Q: The target is a MarR family winged helix-turn-helix transcriptional regulator: MNSDRRLEAILRVRDELTTVSRRGTARARQMTEVLTVIERALVNYIANNPGSRAIDIARFLGLNKSTVSRQLTSLHERGFVDVHVDPDDQRNRSLVLTEAGQRERARVDDGVFDAVVARVADWDDDEIARFADALTRFNNAEV

The starting nanobody, numbered sequentially rather than by an antibody scheme, is: DVQLVESGGGLVQPGGSLRLSCAASESTISFYFMAWYRQGPGEQRELVAVILSSGRAYYADSVKGRFTISRDNAKNMVYLLMSNLRPEDTAVYYCNRVNAEPWGQGTQVTVSS

Folding the sequences together gives this model.
């Protein structure tokens, strides 16, 4: 493989990831989002893993526990997350979404799906599938 | 986990119609994308239709204009209205949240003369 083409492609990937991140932030403001990017990640994890604990979320997202705890406290105070206490062991605390938290997650999820549909509207099916596969491989890399 | 039970399948002639139903055990399905999938004999399961939490729907090209996905959140139900059915629509149809497991037993749709 020509190393100049490889390096140029890697630089393009970095630039495109930066652009995707910037546009995601702008879209959140356009949609009048009540949740930040980090808060959306927390809410999504809790929705897919009801009963999870703050340490599980910190491990999954690669964030320190104090950052996650601060964000969860804010979400709880705003009525999006609640604490479920095991009646047989009250030291065993787990996180669940409230109805309001579920509603906000769903609204954001709809918006992201619609944005992807719009951005790939002119792509053929094979292009979309190859892009999805590449993203999956990229996200699953161990570093 | 949400349990999902598909029903409404059967034997129908080409050009006919069927309405599939998906009953969910919990009202939380109202906050998720719901989808119908189908699996023909010896084939992999394929996505047929998706309905967003907002109620907006998207379809595979093979069924556009013939199938309609809908949801009734008050009853925890998802529906697939299939019209102008063709022999290639013969499959077991499954309802699920997008990207979720496990799968229900599905409901068989057979289109033949």
């Amino acid at each position: 493989m020509n190393s100049d083409r490889r390096l140029e492609a890697i630089l393009r990937v970095r630039d495109e990831l930066t652009t995707v991140s910037r546009r995601g932030t702008a879209r959140a403001r356009q949609m009048t989002e009540v949740l930040t990017v980090i808060e959306r990640a927390l809410v999504n994890y809790i929705a897919n893993n009801p009963g999870s604990r703050a340490i599980d979320i910190a491990r999954f997202l690669g964030l320190n526990k104090s950052t996650v705890s601060r964000q969860l406290t804010s979400l709880h105070e705003r009525g999006f997350v609640d604490v479920h206490v095991d009646p047989d062991d009250q030291r065993n605390r787990s996180l669940v979404l409230t109805e309001a938290g579920q509603r906000e997650r769903a609204r954001v999820d709809d918006g992201v799906f619609d944005a992807v549909v719009a951005r790939v509207a002119d792509w053929d099916d094979d292009e979309i599938a190859r892009f999805a596969d590449a993203l999956t491989r990229f996200n699953n890399a161990e570093v | 986990d949400v349990q999902l039970v598909e029903s409404g399948g059967g034997l129908v002639q080409p050009g006919g119609s069927l309405r599939l139903s998906c009953a969910a055990s919990e009202s939380t399905i109202s906050f998720y994308f719901m989808a119908w999938y189908r699996q023909g004999p010896g084939e992999q399961r394929e996505l047929v239709a998706v309905i967003l939490s907002s109620g907006r729907a998207y379809y595979a090209d093979s069924v556009k204009g013939r199938f309609t996905i809908s949801r009734d959140n008050a009853k925890n139900m998802v529906y697939l209205l299939m019209s102008n059915l063709r022999p290639e629509d013969t499959a077991v149809y499954y309802c699920n949240r997008v990207n979720a497991e496990p799968w229900g037993q599905g409901t068989q749709v057979t289109v033949s003369s």

A: The structures and binding changes described here are all predictions, and none is a measurement.

Q: The first step is F33H in the binder's CDR1, where F33 rests against target D109, D110 and F113. What happens?

A: The variant is expected to be a far weaker binder, so the starting design remains the incumbent. It cannot be placed reliably on the target, which leaves no contacts to explain the loss. Histidine keeps a flat ring, so ring shape alone is apparently not enough here.

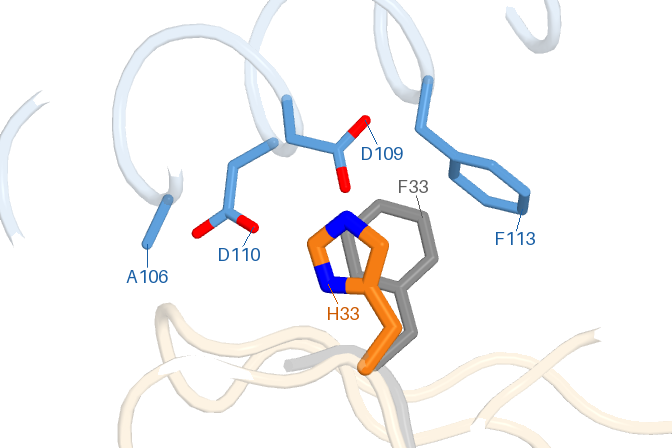
F33H laid onto the earlier design's pose, with the old side chain gray, the new one orange, and target A106, D109, D110 and F113 blue. The close-ups each come from a single predicted structure, whose polar contacts are dashed; some don't hold up in repeat predictions, and the text doesn't count them.

Q: What about S54G in CDR2? The serine hydrogen-bonds to target D110 through both backbone and side chain.

A: This comes out ahead in the prediction, and G54 is carried forward. The backbone bond to D110 survives. Binder S53 gains a hydrogen bond to the backbone of target A106, while binder Y32 loses one to the backbone of target A47. Glycine's flexibility may let the loop settle better against the helix.

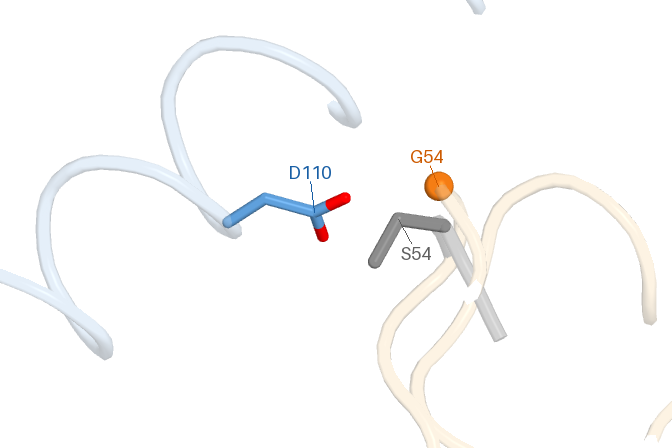
S54G beside target D110.

Q: Next come F31Y, Y32F, G54R and R56Y. F31 touches target E99, Q102 and R103 and bonds through its backbone to target R105, which Y32 also touches. G54 bonds to target D110, and R56 forms a salt bridge with target D114.

A: The calculation strongly disfavors the set, and the incumbent stays. No trustworthy bound arrangement emerges. Removing the salt bridge or crowding the loop with arginine could be responsible, but the changes cannot be separated.

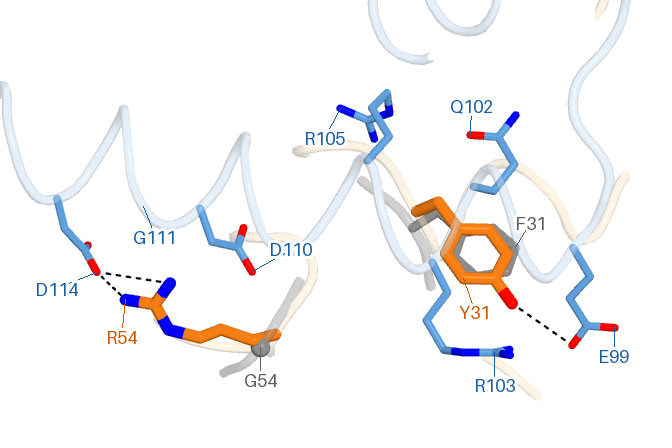
F31Y and G54R with target E99, Q102, R103, R105, D110 and D114.

Q: How do F33I, S53A, G54S and E101T fare? F33 lies against target D109, D110 and F113, S53 bonds to target A106 and D110, and G54 bonds to D110. E101, in CDR3, has no lasting contact.

A: Predicted binding is about the same, so none is kept. I33 touches D109 and F113 but not D110, and binder V50 now reaches F113. A53 and S54 bond to D110 through their backbones only. This suggests that the ring at 33 and the hydroxyl at 53 are dispensable, though gains and losses could be cancelling.

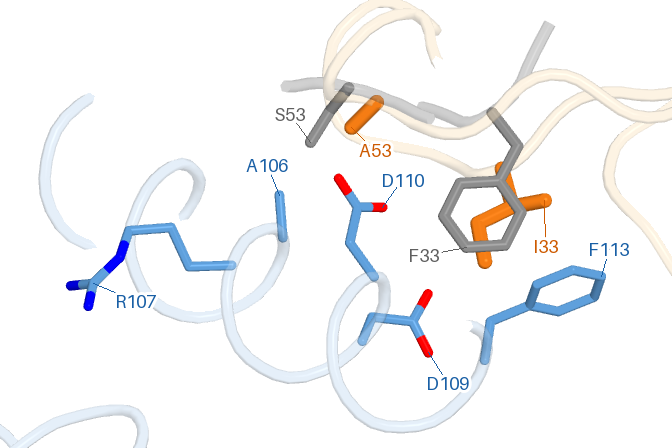
F33I and S53A near target A106, D109, D110 and F113.

Q: Consider F31K, L52R, R56Q and Y58I. F31 sits on the target patch around Q102, L52 touches target D110 and F113, and R56 pairs with target D114. Y58 lies against target F113 and V117 and hydrogen-bonds to D114.

A: Together they are predicted to weaken binding greatly and are dropped. The complex is too uncertain to read contacts from. Giving up two aromatic rings, a nonpolar contact and a salt bridge at once probably removes too much support.

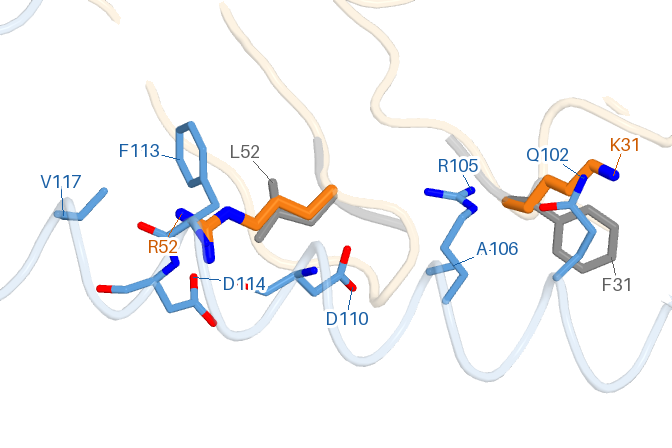
F31K and L52R laid onto the earlier design's pose, near target Q102, R105, D110 and F113.

Q: And S30K, F31W, F33Q and S53A? S30 has no stable partner. F31 contacts target E99, Q102, R103 and R105, F33 contacts target D109, D110 and F113, and S53 bonds to target A106 and D110.

A: This design is expected to be a stronger binder and becomes the incumbent, with all four changes. Q33 hydrogen-bonds to D110 and the backbone of D109, while binder V50 picks up contact with F113. W31 keeps the partners of F31, A53 keeps only the backbone bond to D110, and K30 finds no steady partner. An amide that donates hydrogen bonds plausibly suits this acidic spot, and tryptophan offers a broader surface, but no single change can claim the credit.

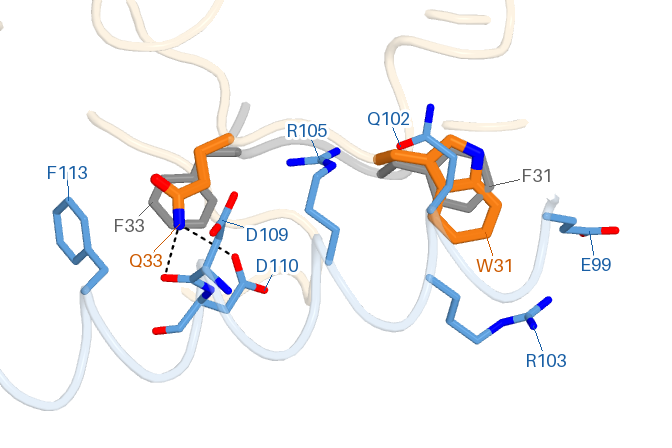
F31W and F33Q with target E99, Q102, R103, R105, D109, D110 and F113.

Q: What follows from Y32F, L52I, A53I and R56K? Y32 leans on target R105, L52 on target D110 and F113, A53 bonds to D110, and R56 pairs with target D114.

A: The variant comes out far behind in the prediction and is set aside. I52 keeps the leucine's contacts, and I53 keeps its backbone bond while touching target A106 and D110. However, F32 only grazes target A47, N48 and R105, and K56 hardly reaches D114. Those fading contacts may explain the loss: lysine has arginine's charge, but less reach and fewer ways to hydrogen-bond.

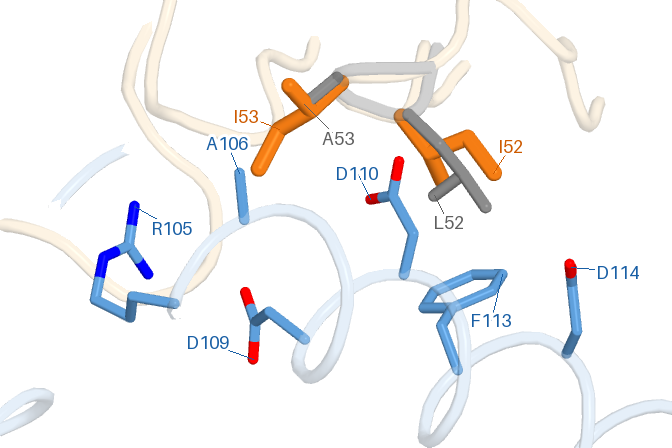
L52I and A53I near target A106, D110, F113 and D114.

Q: What does L52R do alone, replacing the leucine that touches target D110 and F113?

A: It is predicted to weaken binding sharply, so L52 stays. No dependable binding geometry is found. Nearby aspartates might seem to invite arginine, but the position probably needs a compact, nonpolar side chain against F113. This change could also have been enough to sink the earlier set containing it.

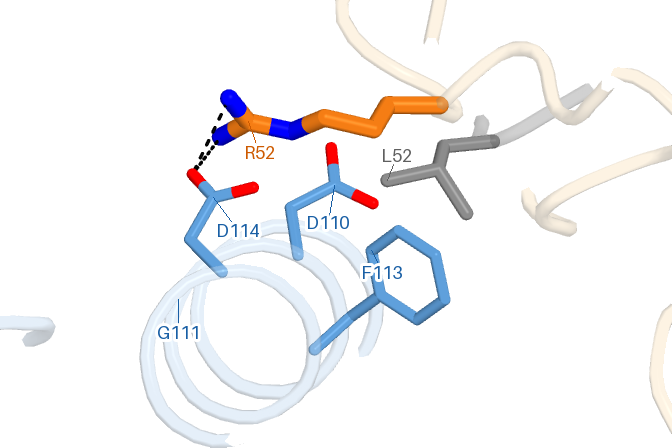
L52R among target D110, G111, F113 and D114.

Q: V50, in CDR2, also touches target F113. How about V50L?

A: The calculation finds little difference, and the incumbent keeps valine. L50 contacts the same ring, which suggests room for a slightly larger aliphatic group but no reward for it.

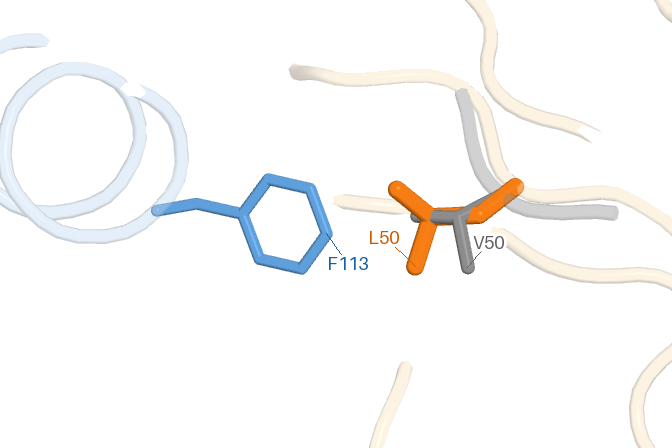
V50L beside target F113.

Q: The next step combines Y32N, L52H, G54S and R56L. Y32 rests on target R105, L52 on target D110 and F113, G54 bonds to D110, and R56 bridges to target D114.

A: A much weaker binder is expected, and nothing is carried forward. Its position on the target is unresolved. Making position 52 polar, while removing the ring at 32 and the charge at 56, plausibly undermines several contacts together.

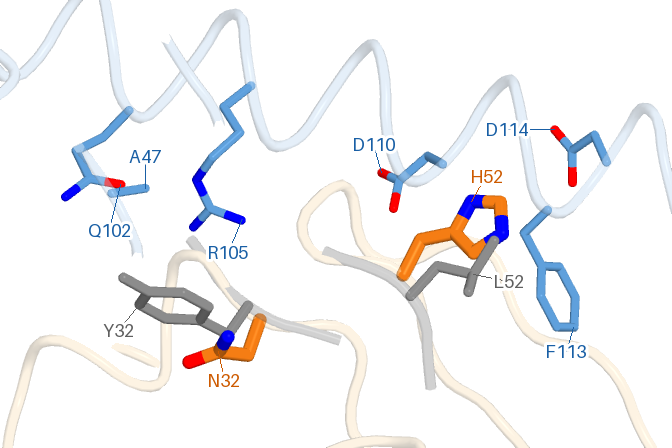
L52H and Y32N with target A47, R105, D110, F113 and D114.

Q: What about Y58L alone? This CDR2 tyrosine covers target F113 and V117 and hydrogen-bonds to target D114.

A: It comes out behind in the prediction, so Y58 remains. Leucine still touches F113 and V117 but cannot bond to D114. The tyrosine's hydroxyl therefore seems useful, although its ring may contribute too.

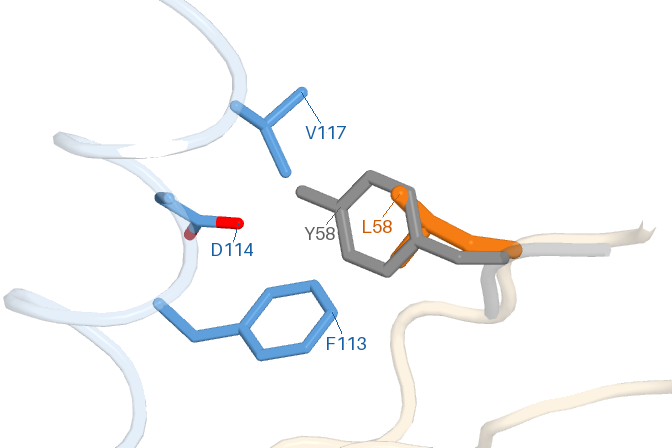
Y58L with target F113, D114 and V117.

Q: Suppose Y58L comes with Y32F, A53V and G54V. Besides those Y58 contacts, this involves Y32 against target R105 and the backbone bonds from A53 and G54 to target D110.

A: That combination is heavily disfavored by the calculation, leaving the incumbent in place. No reliable complex is available to inspect. Since the loss exceeds that of Y58L alone, the other changes probably add harm, perhaps because branched valine strains the loop at 54.

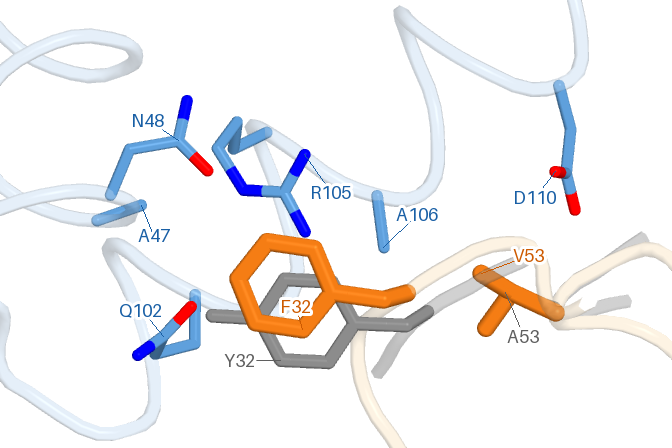
Y32F and A53V near target A47, N48, R105, A106 and D110.

Q: How do L52R, G54P, R56K and Y58F do? All lie in CDR2, where the old residues together contact target D110, F113, D114 and V117.

A: They fall far behind in the prediction and are discarded. The binder has no well-defined placement, and L52R alone could account for that. In addition, proline lacks a backbone NH to donate a hydrogen bond, and phenylalanine lacks the hydroxyl for D114.

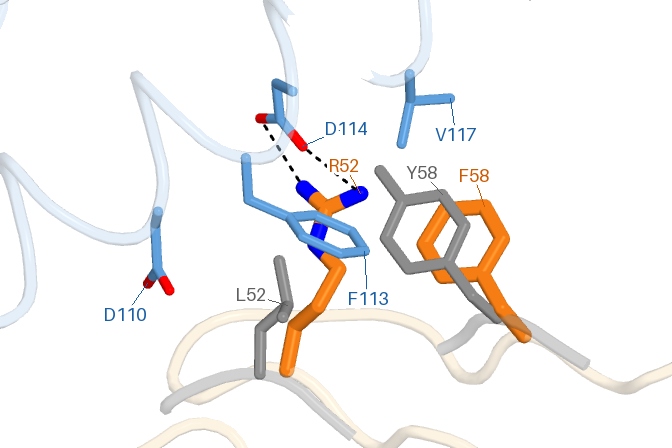
L52R and Y58F with target D110, F113, D114 and V117.

Q: What of K30R, W31F, A100G and E101T? W31 contacts target E99, Q102, R103 and R105, while K30 and the two CDR3 residues have no steady partners.

A: Binding is predicted to be essentially unchanged, and the incumbent stands. R30 forms a salt bridge with E99, F31 keeps the tryptophan's partners, and G100 and T101 remain unengaged. A salt bridge at the rim may be worth little because water competes for the charges, or another change may offset it.

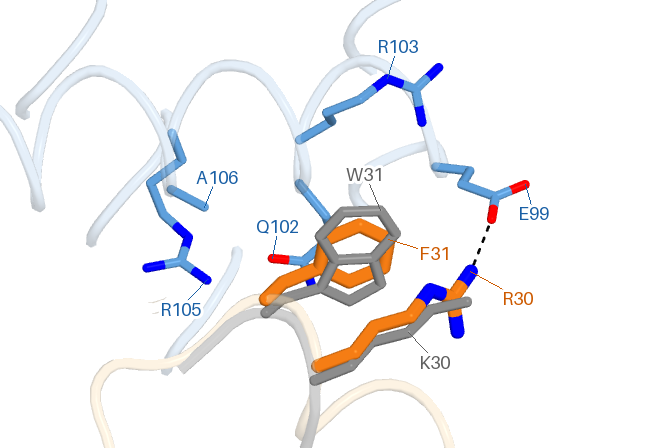
W31F and K30R near target E99, Q102, R103 and R105.

Q: How does Y58E fare, replacing the tyrosine that lies on target F113 and V117 and bonds to target D114?

A: It is expected to be a far weaker binder, so Y58 is retained. E58 touches only F113, losing both V117 and the bond to D114. A negative charge beside that aspartate and a nonpolar patch probably explains why glutamate does worse than leucine.

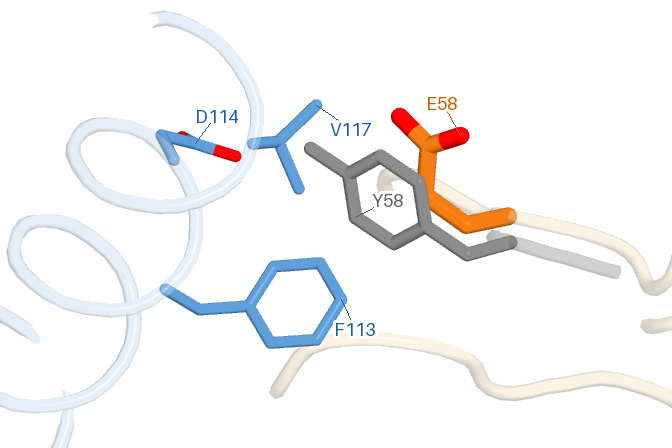
Y58E with target F113, D114 and V117.

Q: And W31F, Q33P, A100G and E101T? W31 sits on the target patch around Q102, A100 and E101 lack partners, and Q33 bonds to target D110 and the backbone of target D109.

A: This set is predicted to weaken binding and is not adopted. F31 holds its contacts, but P33 makes no lasting ones, and binder V50 loses target F113. The other three changes also appear in an earlier, neutral step, so proline is the likeliest cause, though that step also has K30R. Proline cannot replace the amide's bonds and may distort the backbone.

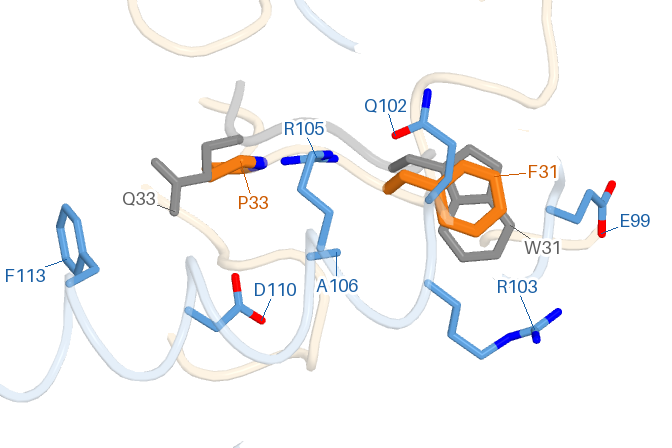
W31F and Q33P near target E99, Q102, R103, R105, D110 and F113.

Q: Which design is best overall?

A: The incumbent, carrying S30K, F31W, F33Q, S53A and S54G, is expected to be a far stronger binder than the start, with moderate confidence in its modelled interface. Its sequence is: DVQLVESGGGLVQPGGSLRLSCAASESTIKWYQMAWYRQGPGEQRELVAVILAGGRAYYADSVKGRFTISRDNAKNMVYLLMSNLRPEDTAVYYCNRVNAEPWGQGTQVTVSS

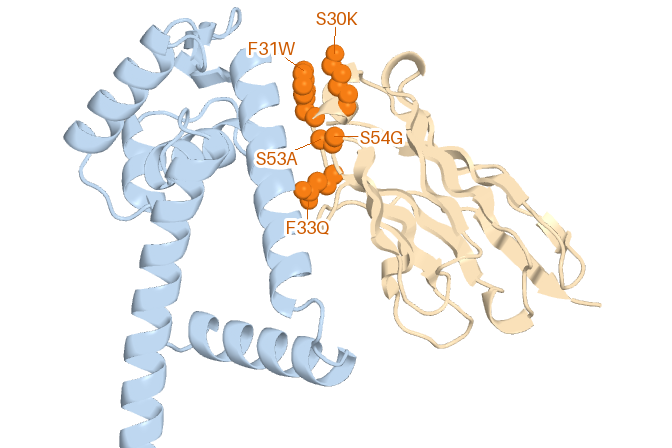
The whole final complex, target pale blue and binder pale orange, with side chains that differ from the start as orange spheres.

Q: What does this target want from a binder?

A: The predictions favor CDR1 and CDR2 residues that cover target F113 and hydrogen-bond to the aspartates around it. That means aliphatic side chains at binder positions 50 and 52, and tyrosine at 58 to reach target F113, V117 and D114. With less certainty, because these changes come in groups, they favor arginine at 56 for target D114, small residues at 53 and 54 whose backbones bond to target D110, an aromatic ring at 31, tyrosine at 32 and glutamine at 33.

They disfavor histidine at 33, arginine at 52, and leucine or especially glutamate at 58, and probably proline at 33. Although this face of the target is acidic, adding positive charge appears to be no substitute for a close nonpolar fit.